# Reshaping a nanobody against a bacterial v-SNARE N-terminal domain-containing protein

The nanobody covers a helical surface of its target, a bacterial vesicle transport v-SNARE N-terminal domain-containing protein. Charged side chains dominate this surface, with a few hydrophobic ones between them.

Target: MRTSGFTGIPGDNAMSIRTIAKDLYRLRREVEQLEKEIRTVPVEKQEEVKTRLRKQRAELERVQRMLDGAKEKPAYRIPR

Starting nanobody: QVKLQESGGGLVQPGGSLRLSCASSVPVSRIYIMGWYRQAPGKQRELVAGILSDGATNYADSVKGRFTISRDDAKNTVFLQMNSLTTEDTAVYYCNADAILGGGLYDYWGQGTQVTVSS

Structure prediction before any mutation:
């Protein structure tokens, strides 16, 4: 059950934000390594590297959304 | 959504040349990776040539020196110049693009164009 009562406090929330930020940094480095790797792999391996890159970028996007949601102030949303 | 449309395939004699085109619905200079794949009957699809957004290219060993991938940003088109064709080059050729949208990487494919090398 997620609730809207999270504004204000919590040492737990601050710890979660720090943990999420560390994960985000690690994922960015992993994506950067895959982007370097794709430039040098044999053509026969390129699709394998692209598949890993797609997975890691999807995870990066998911973790970025977790960080955005863990901040107390919601990010301004683009109007419809 | 990226839409890709191939053209330029056909029947050609061994030793001949063809130039394939892949028109993109979005600027090709902003697509992360584009490439040409081919698939002969009964075989797995294979990458033949790729081009990154910064212009770096790579080629399968079987086509190095014969095929050239290039990009025309003004026409939103990627080309594959195919020279010194042999019957082993007979395949359906597909244009492929991987684009970064909203942080994720998504792949897109054309419908393919047939290349037949036969005497």
């Amino acid at each position: 059950m997620r609730t809207s009562g999270f504004t204000g406090i919590p040492g737990d929330n601050a710890m979660s934000i720090r943990t999420i930020a560390k994960d985000l940094y690690r994922l960015r480095r992993e994506v950067e390594q895959l982007e370097k790797e794709i430039r040098t792999v044999p053509v026969e391996k390129q699709e394998e590297v692209k598949t890993r890159l797609r997975k890691q970028r999807a995870e990066l996007e998911r973790v970025q959304r977790m960080l955005d949601g863990a901040k107390e102030k919601p990010a301004y949303r683009i109007p419809r | 959504q990226v839409k890709l449309q191939e053209s330029g395939g056909g029947l050609v004699q061994p030793g001949g040349s063809l130039r394939l085109s892949c028109a993109s619905s979005v600027p090709v200079s902003r697509i992360y990776i584009m490439g040409w794949y081919r698939q002969a009957p009964g075989k797995q699809r294979e990458l033949v040539a790729g081009i990154l957004s910064d212009g770096a290219t790579n080629y399968a060993d079987s086509v190095k020196g014969r095929f050239t991938i290039s990009r025309d940003d003004a026409k939103n088109t990627v080309f594959l110049q195919m020279n010194s064709l042999t019957t082993e080059d007979t395949a359906v050729y597909y244009c492929n693009a991987d684009a970064i949208l909203g942080g994720g990487l998504y792949d897109y494919w054309g419908q393919g164009t047939q290349v037949t090398v036969s005497s």

Numbering is sequential along each chain, with no antibody scheme. At the start, the binder's CDR1 touches target Glu35, Ile38, Lys50 and Leu53, and CDR2 meets Arg39 and Val43. CDR3 lies over target Lys50 to Arg57, while the framework reaches Val43, Gln46, Glu47 and Lys50.

Every structure and outcome here is a computer prediction, not a measurement. Each mutant carries swaps in the binder and is compared with the running best, which changes only when a mutant is carried forward.

## Asn58 to Ile, Asn96 to His

Asn58 in CDR2 rests against target Val43, and Asn96 in CDR3 hydrogen bonds to target Lys50. The mutant is predicted to bind far worse. No reliable binding geometry emerges, so neither swap can be singled out.

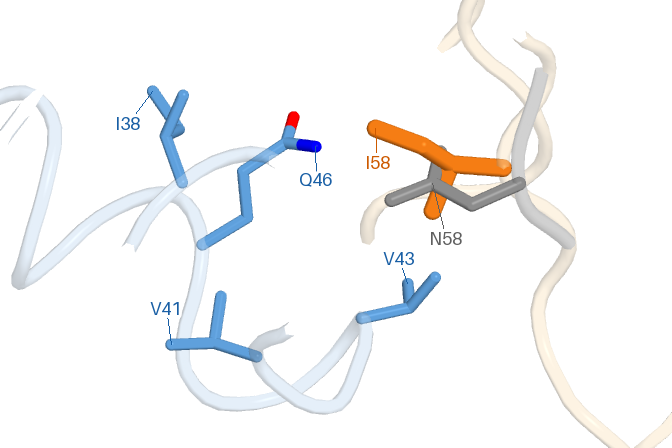
Asn58 to Ile, overlaid on the earlier pose near target Val43 and Gln46, with the old side chain gray, the new orange and target residues blue. The close-ups each come from a single predicted structure, whose polar contacts are dashed; the text goes by what most predictions agree on, which may be fewer bonds.

## Asn58 to Arg, Gly104 to Leu

Asn58 contacts target Val43, while Gly104 in CDR3 only grazes target Arg57 and Glu61. Predicted affinity rises sharply, and this becomes the running best. Arg58 hydrogen bonds to the backbone of target Ile38 and Val41 and lies against Arg39 and Val43. Leu104 covers target Ala58 and Glu61, although binder Asp107 loses Arg54. Both longer side chains reach new surface, so either or both may explain the gain.

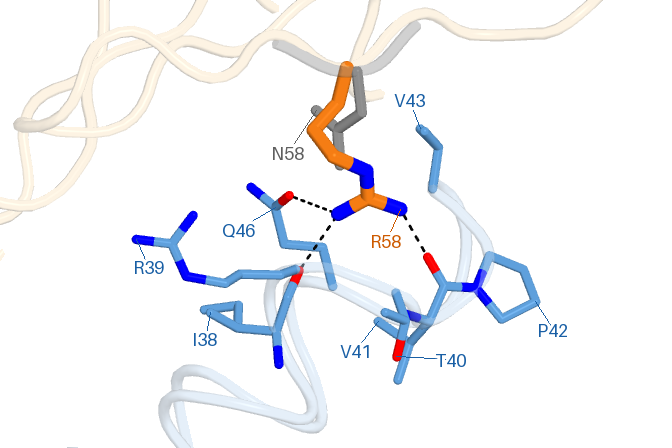
Asn58 to Arg, beside target Ile38, Arg39, Val41 and Val43.

## Asp54 to Glu, Asp98 to Asn

Asp54 in CDR2 forms a salt bridge with target Arg39, and Asp98 in CDR3 forms them with target Lys50 and Arg54. Predicted binding is greatly reduced, and the placement becomes uncertain. Neutralizing Asp98 beside two positive charges is a plausible cause, though lengthening Asp54 may contribute.

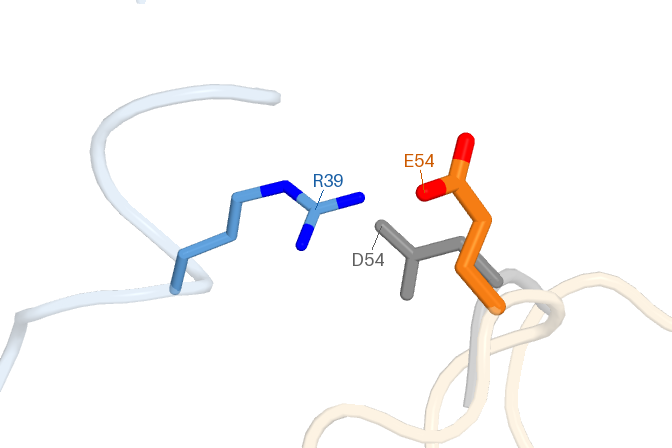
Asp54 to Glu, overlaid on the earlier pose beside target Arg39.

## Arg58 to Tyr, Ile100 to Asp

Arg58 holds the target backbone, and Ile100 in CDR3 leans on target Arg57. Predicted binding is essentially unchanged, and the running best stays. The binder, however, sits elsewhere: Tyr58 meets target Ala14 and Ile17, while Asp100 hydrogen bonds to Tyr25 and pairs with Arg29. The tie therefore says little about how these swaps suit the original site.

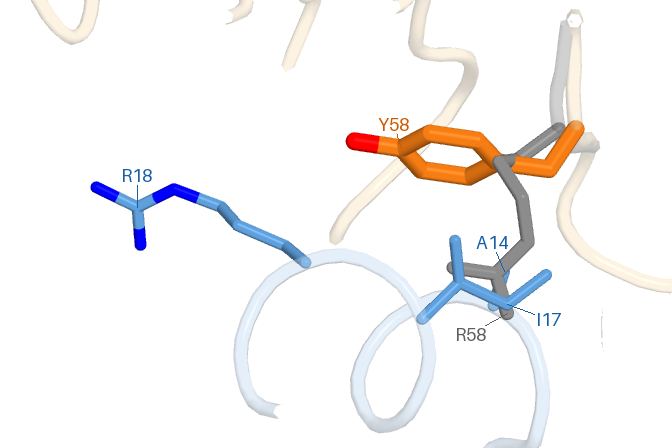
Arg58 to Tyr near target Ala14, Ile17 and Arg18, with the earlier binder overlaid on the mutant's pose.

## Tyr32 to Asp, Gly103 to Tyr

Tyr32 in CDR1 touches target Leu53, and the backbone of Gly103 in CDR3 hydrogen bonds to target Arg57. This mutant ranks far lower and has no dependable pose. Aspartate is a poor partner for leucine, and tyrosine may strain a loop shaped by glycine; either could be responsible.

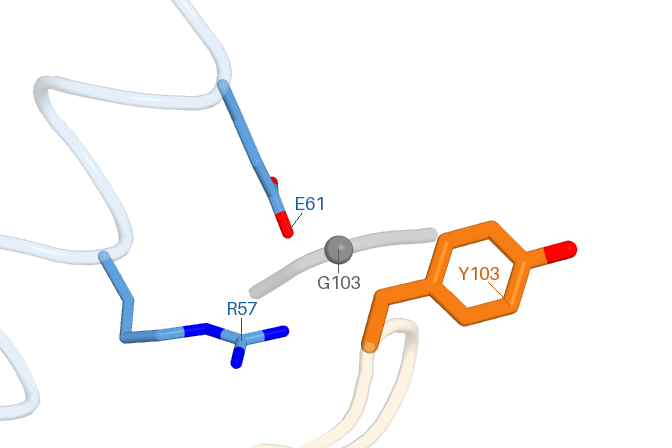
Gly103 to Tyr, near target Arg57 and Glu61.

## Arg58 to Phe, Leu105 to Met

Arg58 bonds to the backbone of target Ile38 and Val41, while Leu105 in CDR3 sits against target Leu53 and Arg54. Predicted affinity falls. The binder relocates, putting Phe58 on target Ala14, Ile17 and Arg18, and Met105 on Lys22 and Tyr25. Both mutants with a ring at 58 move this way, hinting that a ring fits the original site poorly.

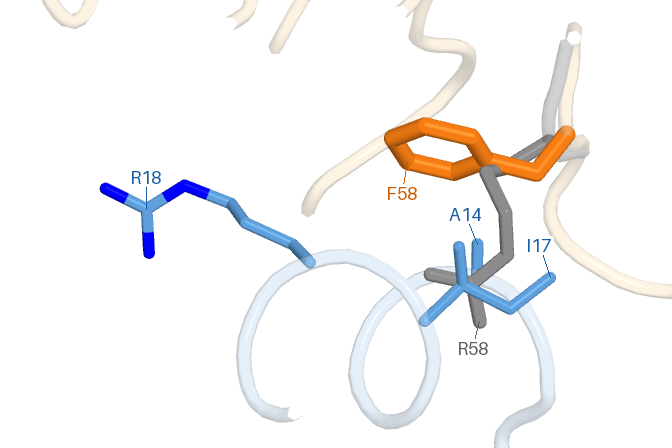
Arg58 to Phe near target Ala14, Ile17 and Arg18, with the earlier binder overlaid on the mutant's pose.

## Leu52 to Ile

Leu52 in CDR2 lies against target Arg39. With this swap alone, predicted affinity is much lower. The pose shifts and Ile52 meets target Arg28. Binder Tyr37 loses its hydrogen bond to Glu47, Asp98 its packing against Lys50, and Gly103 its bond to Arg57. The two side chains are isomers, so shape probably matters: isoleucine branches closer to the backbone.

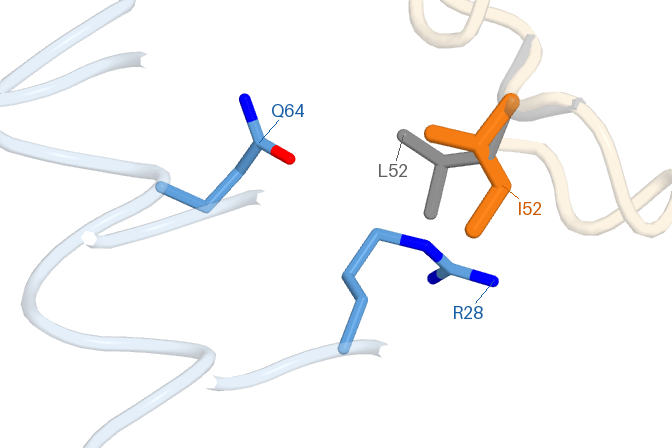
Leu52 to Ile near target Arg28 and Gln64, with the earlier binder overlaid on the mutant's pose.

## Asp54 to Arg

Asp54 pairs with target Arg39. The mutant is predicted to bind much worse, with no convincing placement. Reversing the charge probably turns an attraction into repulsion between two arginines.

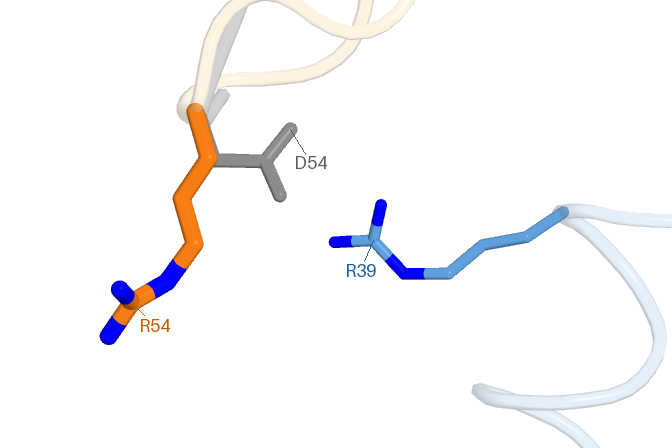
Asp54 to Arg, overlaid on the earlier pose beside target Arg39.

## Arg58 to Asn, Asp98 to Leu

Arg58 reaches the target backbone, and Asp98 pairs with target Lys50 and Arg54. Predicted affinity drops steeply, and the pose is unresolved. Asn58 supports a pose in the starting design, so suspicion falls more on Leu98, which cannot balance the positive charges.

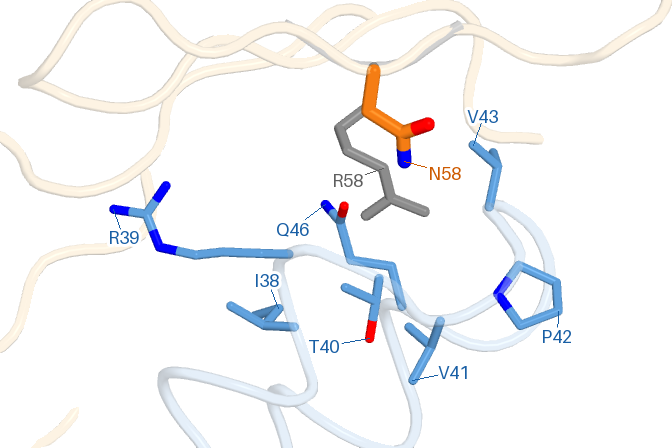
Arg58 to Asn, overlaid on the earlier pose near target Ile38, Val41 and Val43.

## Leu52 to Phe

Leu52 contacts target Arg39. Predicted binding is improved, and the swap is carried forward. Phe52 touches both Ile38 and Arg39 of the target, and binder Asp107 regains its salt bridge with Arg54. The broad ring likely covers the isoleucine and the arginine's hydrocarbon stem more fully.

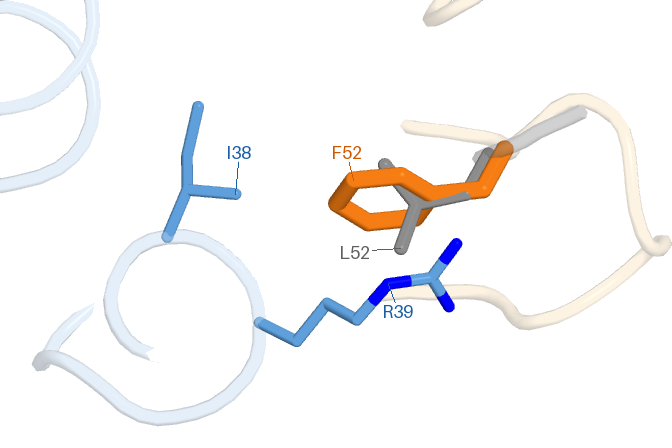
Leu52 to Phe, beside target Ile38 and Arg39.

## Phe52 to Pro, Tyr59 to Lys

Phe52 spans target Ile38 and Arg39, while Tyr59 in CDR2 just brushes target Val43. The pair ranks far lower, and no trustworthy complex forms. Proline removes the ring and constrains the backbone, making it the likelier cause, though Lys59 is not tested alone.

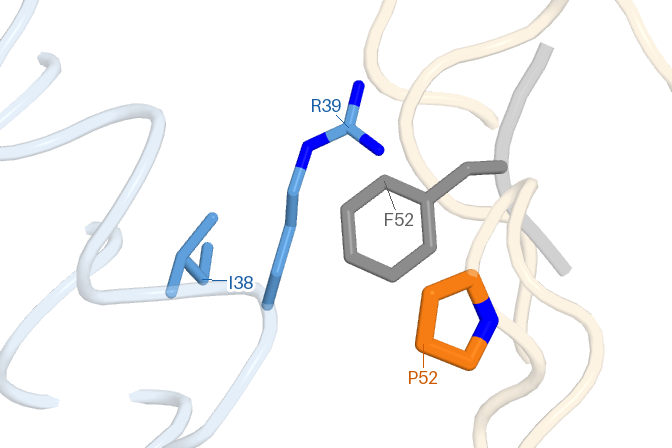
Phe52 to Pro, beside target Ile38 and Arg39.

## Leu105 to Ile

Leu105 rests on target Leu53 and Arg54. Predicted affinity is lower. Ile105 keeps both partners and adds Arg57, and binder Ile33 picks up target Lys50. The contacts do not explain the loss; touching more residues need not mean fitting better.

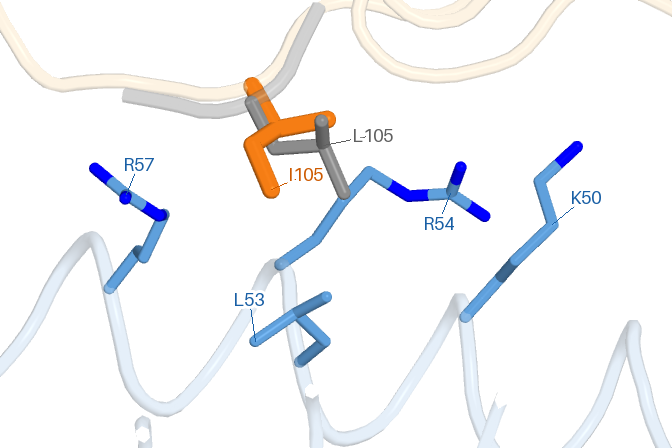
Leu105 to Ile, among target Lys50, Leu53, Arg54 and Arg57.

## Tyr32 to Val, Phe52 to Gly

Tyr32 touches target Leu53, and Phe52 covers target Ile38 and Arg39. Predicted binding is heavily reduced, leaving no credible pose. Removing two rings together probably strips away too much hydrophobic contact.

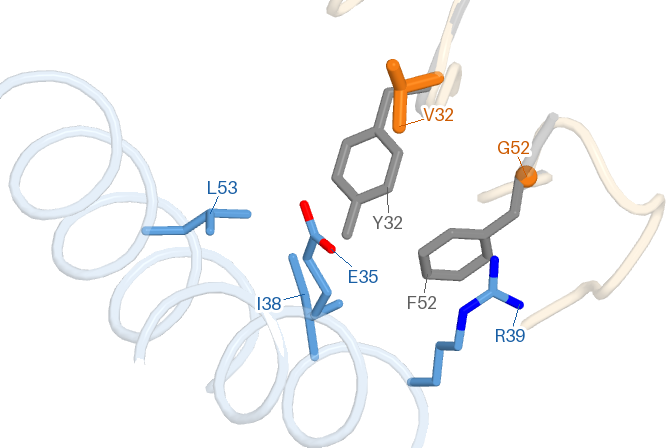
Tyr32 to Val and Phe52 to Gly, overlaid on the earlier pose near target Glu35, Ile38, Arg39 and Leu53.

## Ile33 to Trp, Asp54 to Glu

Ile33 in CDR1 sits against target Ile38, and Asp54 pairs with target Arg39. The mutant is predicted to bind far worse. Glu54 keeps the salt bridge and binder Tyr32 gains a hydrogen bond to Arg39, but Trp33 contacts target Gln46 instead of Ile38. Tryptophan may be too bulky, although Glu54 could share the blame.

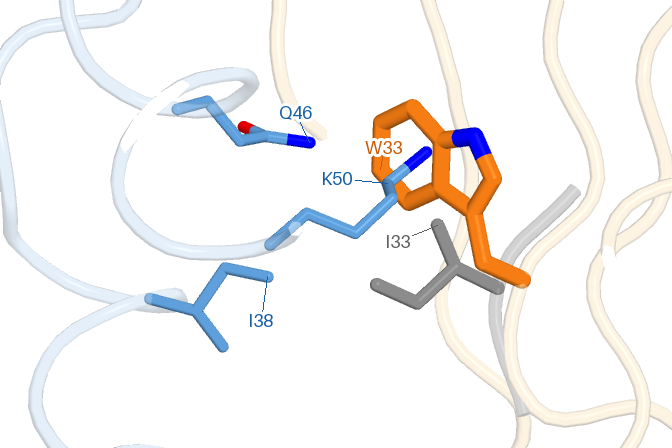
Ile33 to Trp, near target Ile38, Gln46 and Lys50.

## Tyr32 to Phe, Arg58 to Leu

Tyr32 contacts target Leu53. Arg58 now bonds to the backbone of target Ile38, Arg39 and Val41 and touches Val43. Predicted affinity rises, giving a new running best. Phe32 reaches target Glu35 and Ile38 as well as Leu53, and Leu58 rests on Gln46. Arg58's backbone bonds disappear, as do the links from binder Asn96 to Lys50 and Asp107 to Arg54. Better hydrophobic packing may outweigh these losses, but the credit cannot be divided.

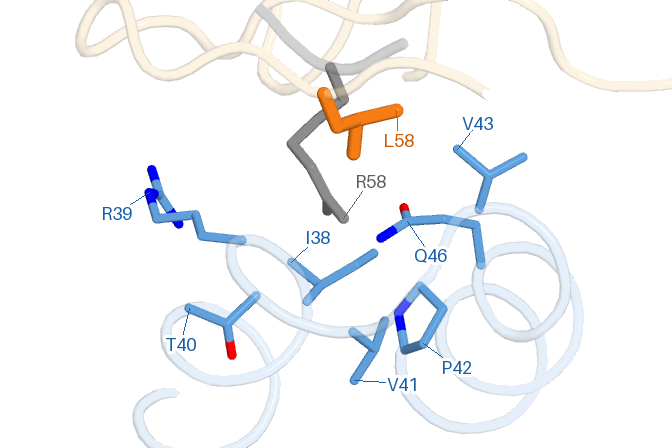
Arg58 to Leu, near target Ile38, Val41, Val43 and Gln46.

## Asp98 to Glu, Ile100 to Tyr

Asp98 pairs with target Lys50, and Ile100 leans on target Arg57. This mutant ranks lower. Glu98 still touches Lys50, but its salt bridge moves to Arg54. Tyr100 keeps Arg57 and hydrogen bonds to target Glu35. The longer acid may be less well placed, though the tyrosine could also carry a cost.

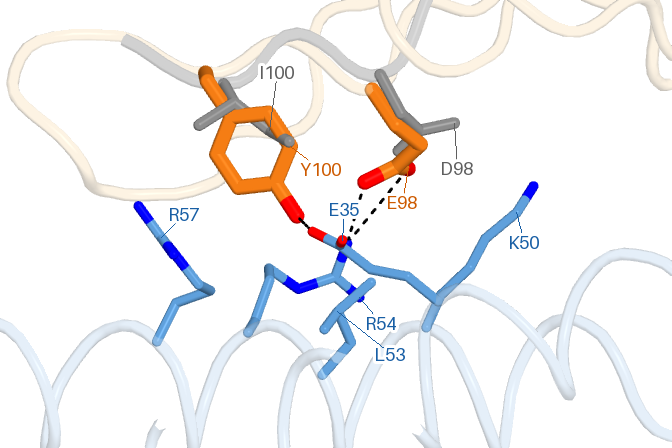
Asp98 to Glu and Ile100 to Tyr, among target Glu35, Lys50, Arg54 and Arg57.

## Asp98 to Ala, Asp107 to Glu

Asp98 bridges to target Lys50, while Asp107 in CDR3 now hardly reaches target Arg54. Predicted affinity falls sharply, and no firm pose remains. Every mutant that neutralizes Asp98 behaves this way, suggesting that its charge matters, although each carries a second swap.

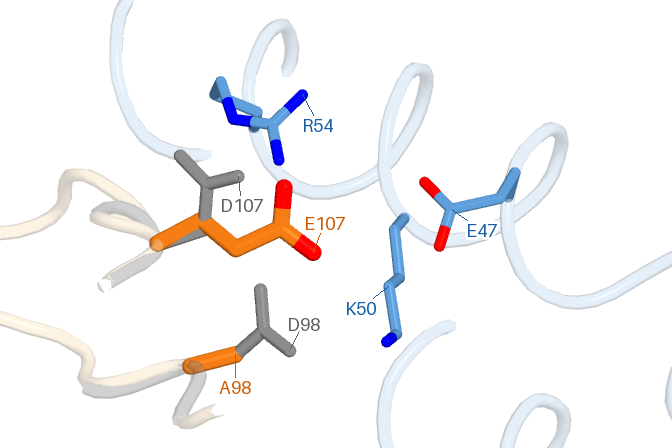
Asp98 to Ala and Asp107 to Glu, overlaid on the earlier pose near target Glu47, Lys50 and Arg54.

## Phe32 to Tyr, Phe52 to Leu

Phe32 covers target Glu35, Ile38 and Leu53, and Phe52 covers target Ile38 and Arg39. Predicted binding is greatly reduced, with no reliable placement. Tyr32 and Leu52 work together in an earlier running best that differs only by having Arg58, so Leu58 seems to depend on one or both phenylalanines.

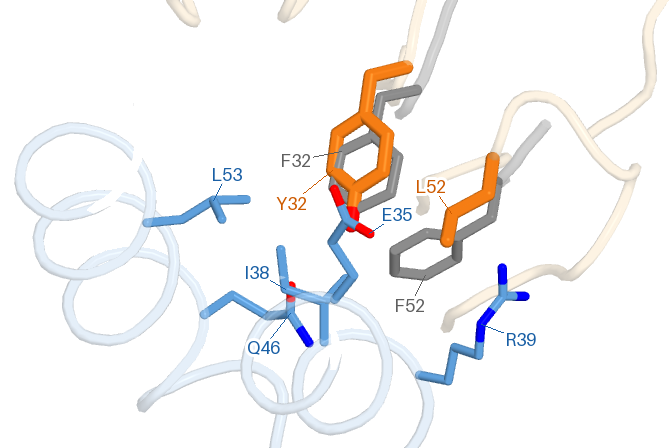
Phe32 to Tyr and Phe52 to Leu, near target Glu35, Ile38, Arg39 and Leu53.

## Phe52 to Leu, Gly103 to Gln

Phe52 lies on target Ile38 and Arg39, and the Gly103 backbone bonds to target Arg57. The mutant ranks far lower, and its position is uncertain. Losing the ring probably costs packing, while glutamine may also disturb the CDR3 loop.

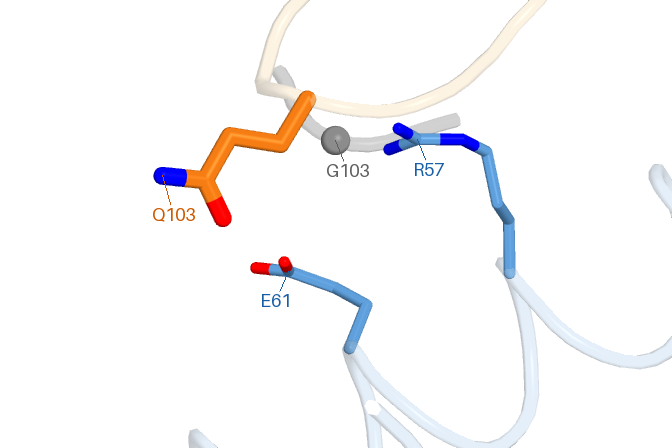
Gly103 to Gln, overlaid on the earlier pose near target Arg57 and Glu61.

## What this target wants from a binder

The best design carries Tyr32 to Phe, Leu52 to Phe, Asn58 to Leu and Gly104 to Leu. It is predicted to bind far better than the start, with a confidently modelled interface.

Final nanobody: QVKLQESGGGLVQPGGSLRLSCASSVPVSRIFIMGWYRQAPGKQRELVAGIFSDGATLYADSVKGRFTISRDDAKNTVFLQMNSLTTEDTAVYYCNADAILGGLLYDYWGQGTQVTVSS

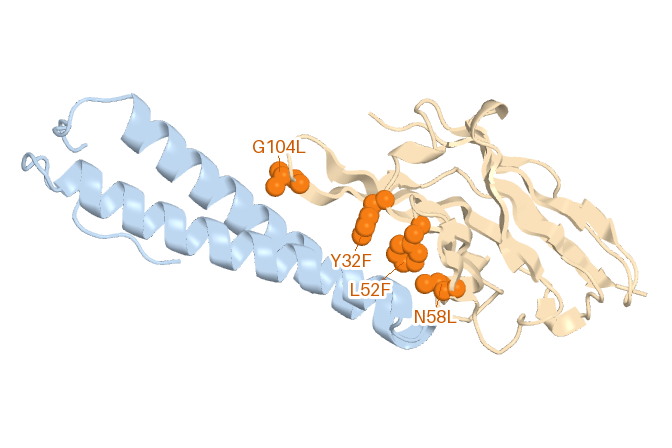
The final complex, with the target pale blue, the binder pale orange and side chains that differ from the start as orange spheres.

The predictions favor hydrophobic cover around target Ile38 and Leu53, supplied by binder Phe32, Ile33, Phe52 and Leu105. Phe52 is the only gain shown by a single swap. Binder position 58 accepts arginine or, alongside the phenylalanines, leucine. Leu104 extends the interface to target Ala58 and Glu61, though its benefit is never isolated.

They also favor short acids facing the target's positive charges: binder Asp54 at Arg39 and Asp98 at Lys50. Binder Ile100 and the Gly103 backbone hold Arg57. The untested framework residues Tyr37 and Leu47 complete the interface, with a hydroxyl for target Glu47 and Lys50 and a hydrophobic side chain for Val43 and Gln46.

The predictions argue most directly against arginine at binder position 54 and isoleucine at 52 or 105. Paired swaps also caution against neutralizing Asp98, shrinking the rings at 32 and 52, enlarging Ile33 or Gly103, and placing a ring at 58.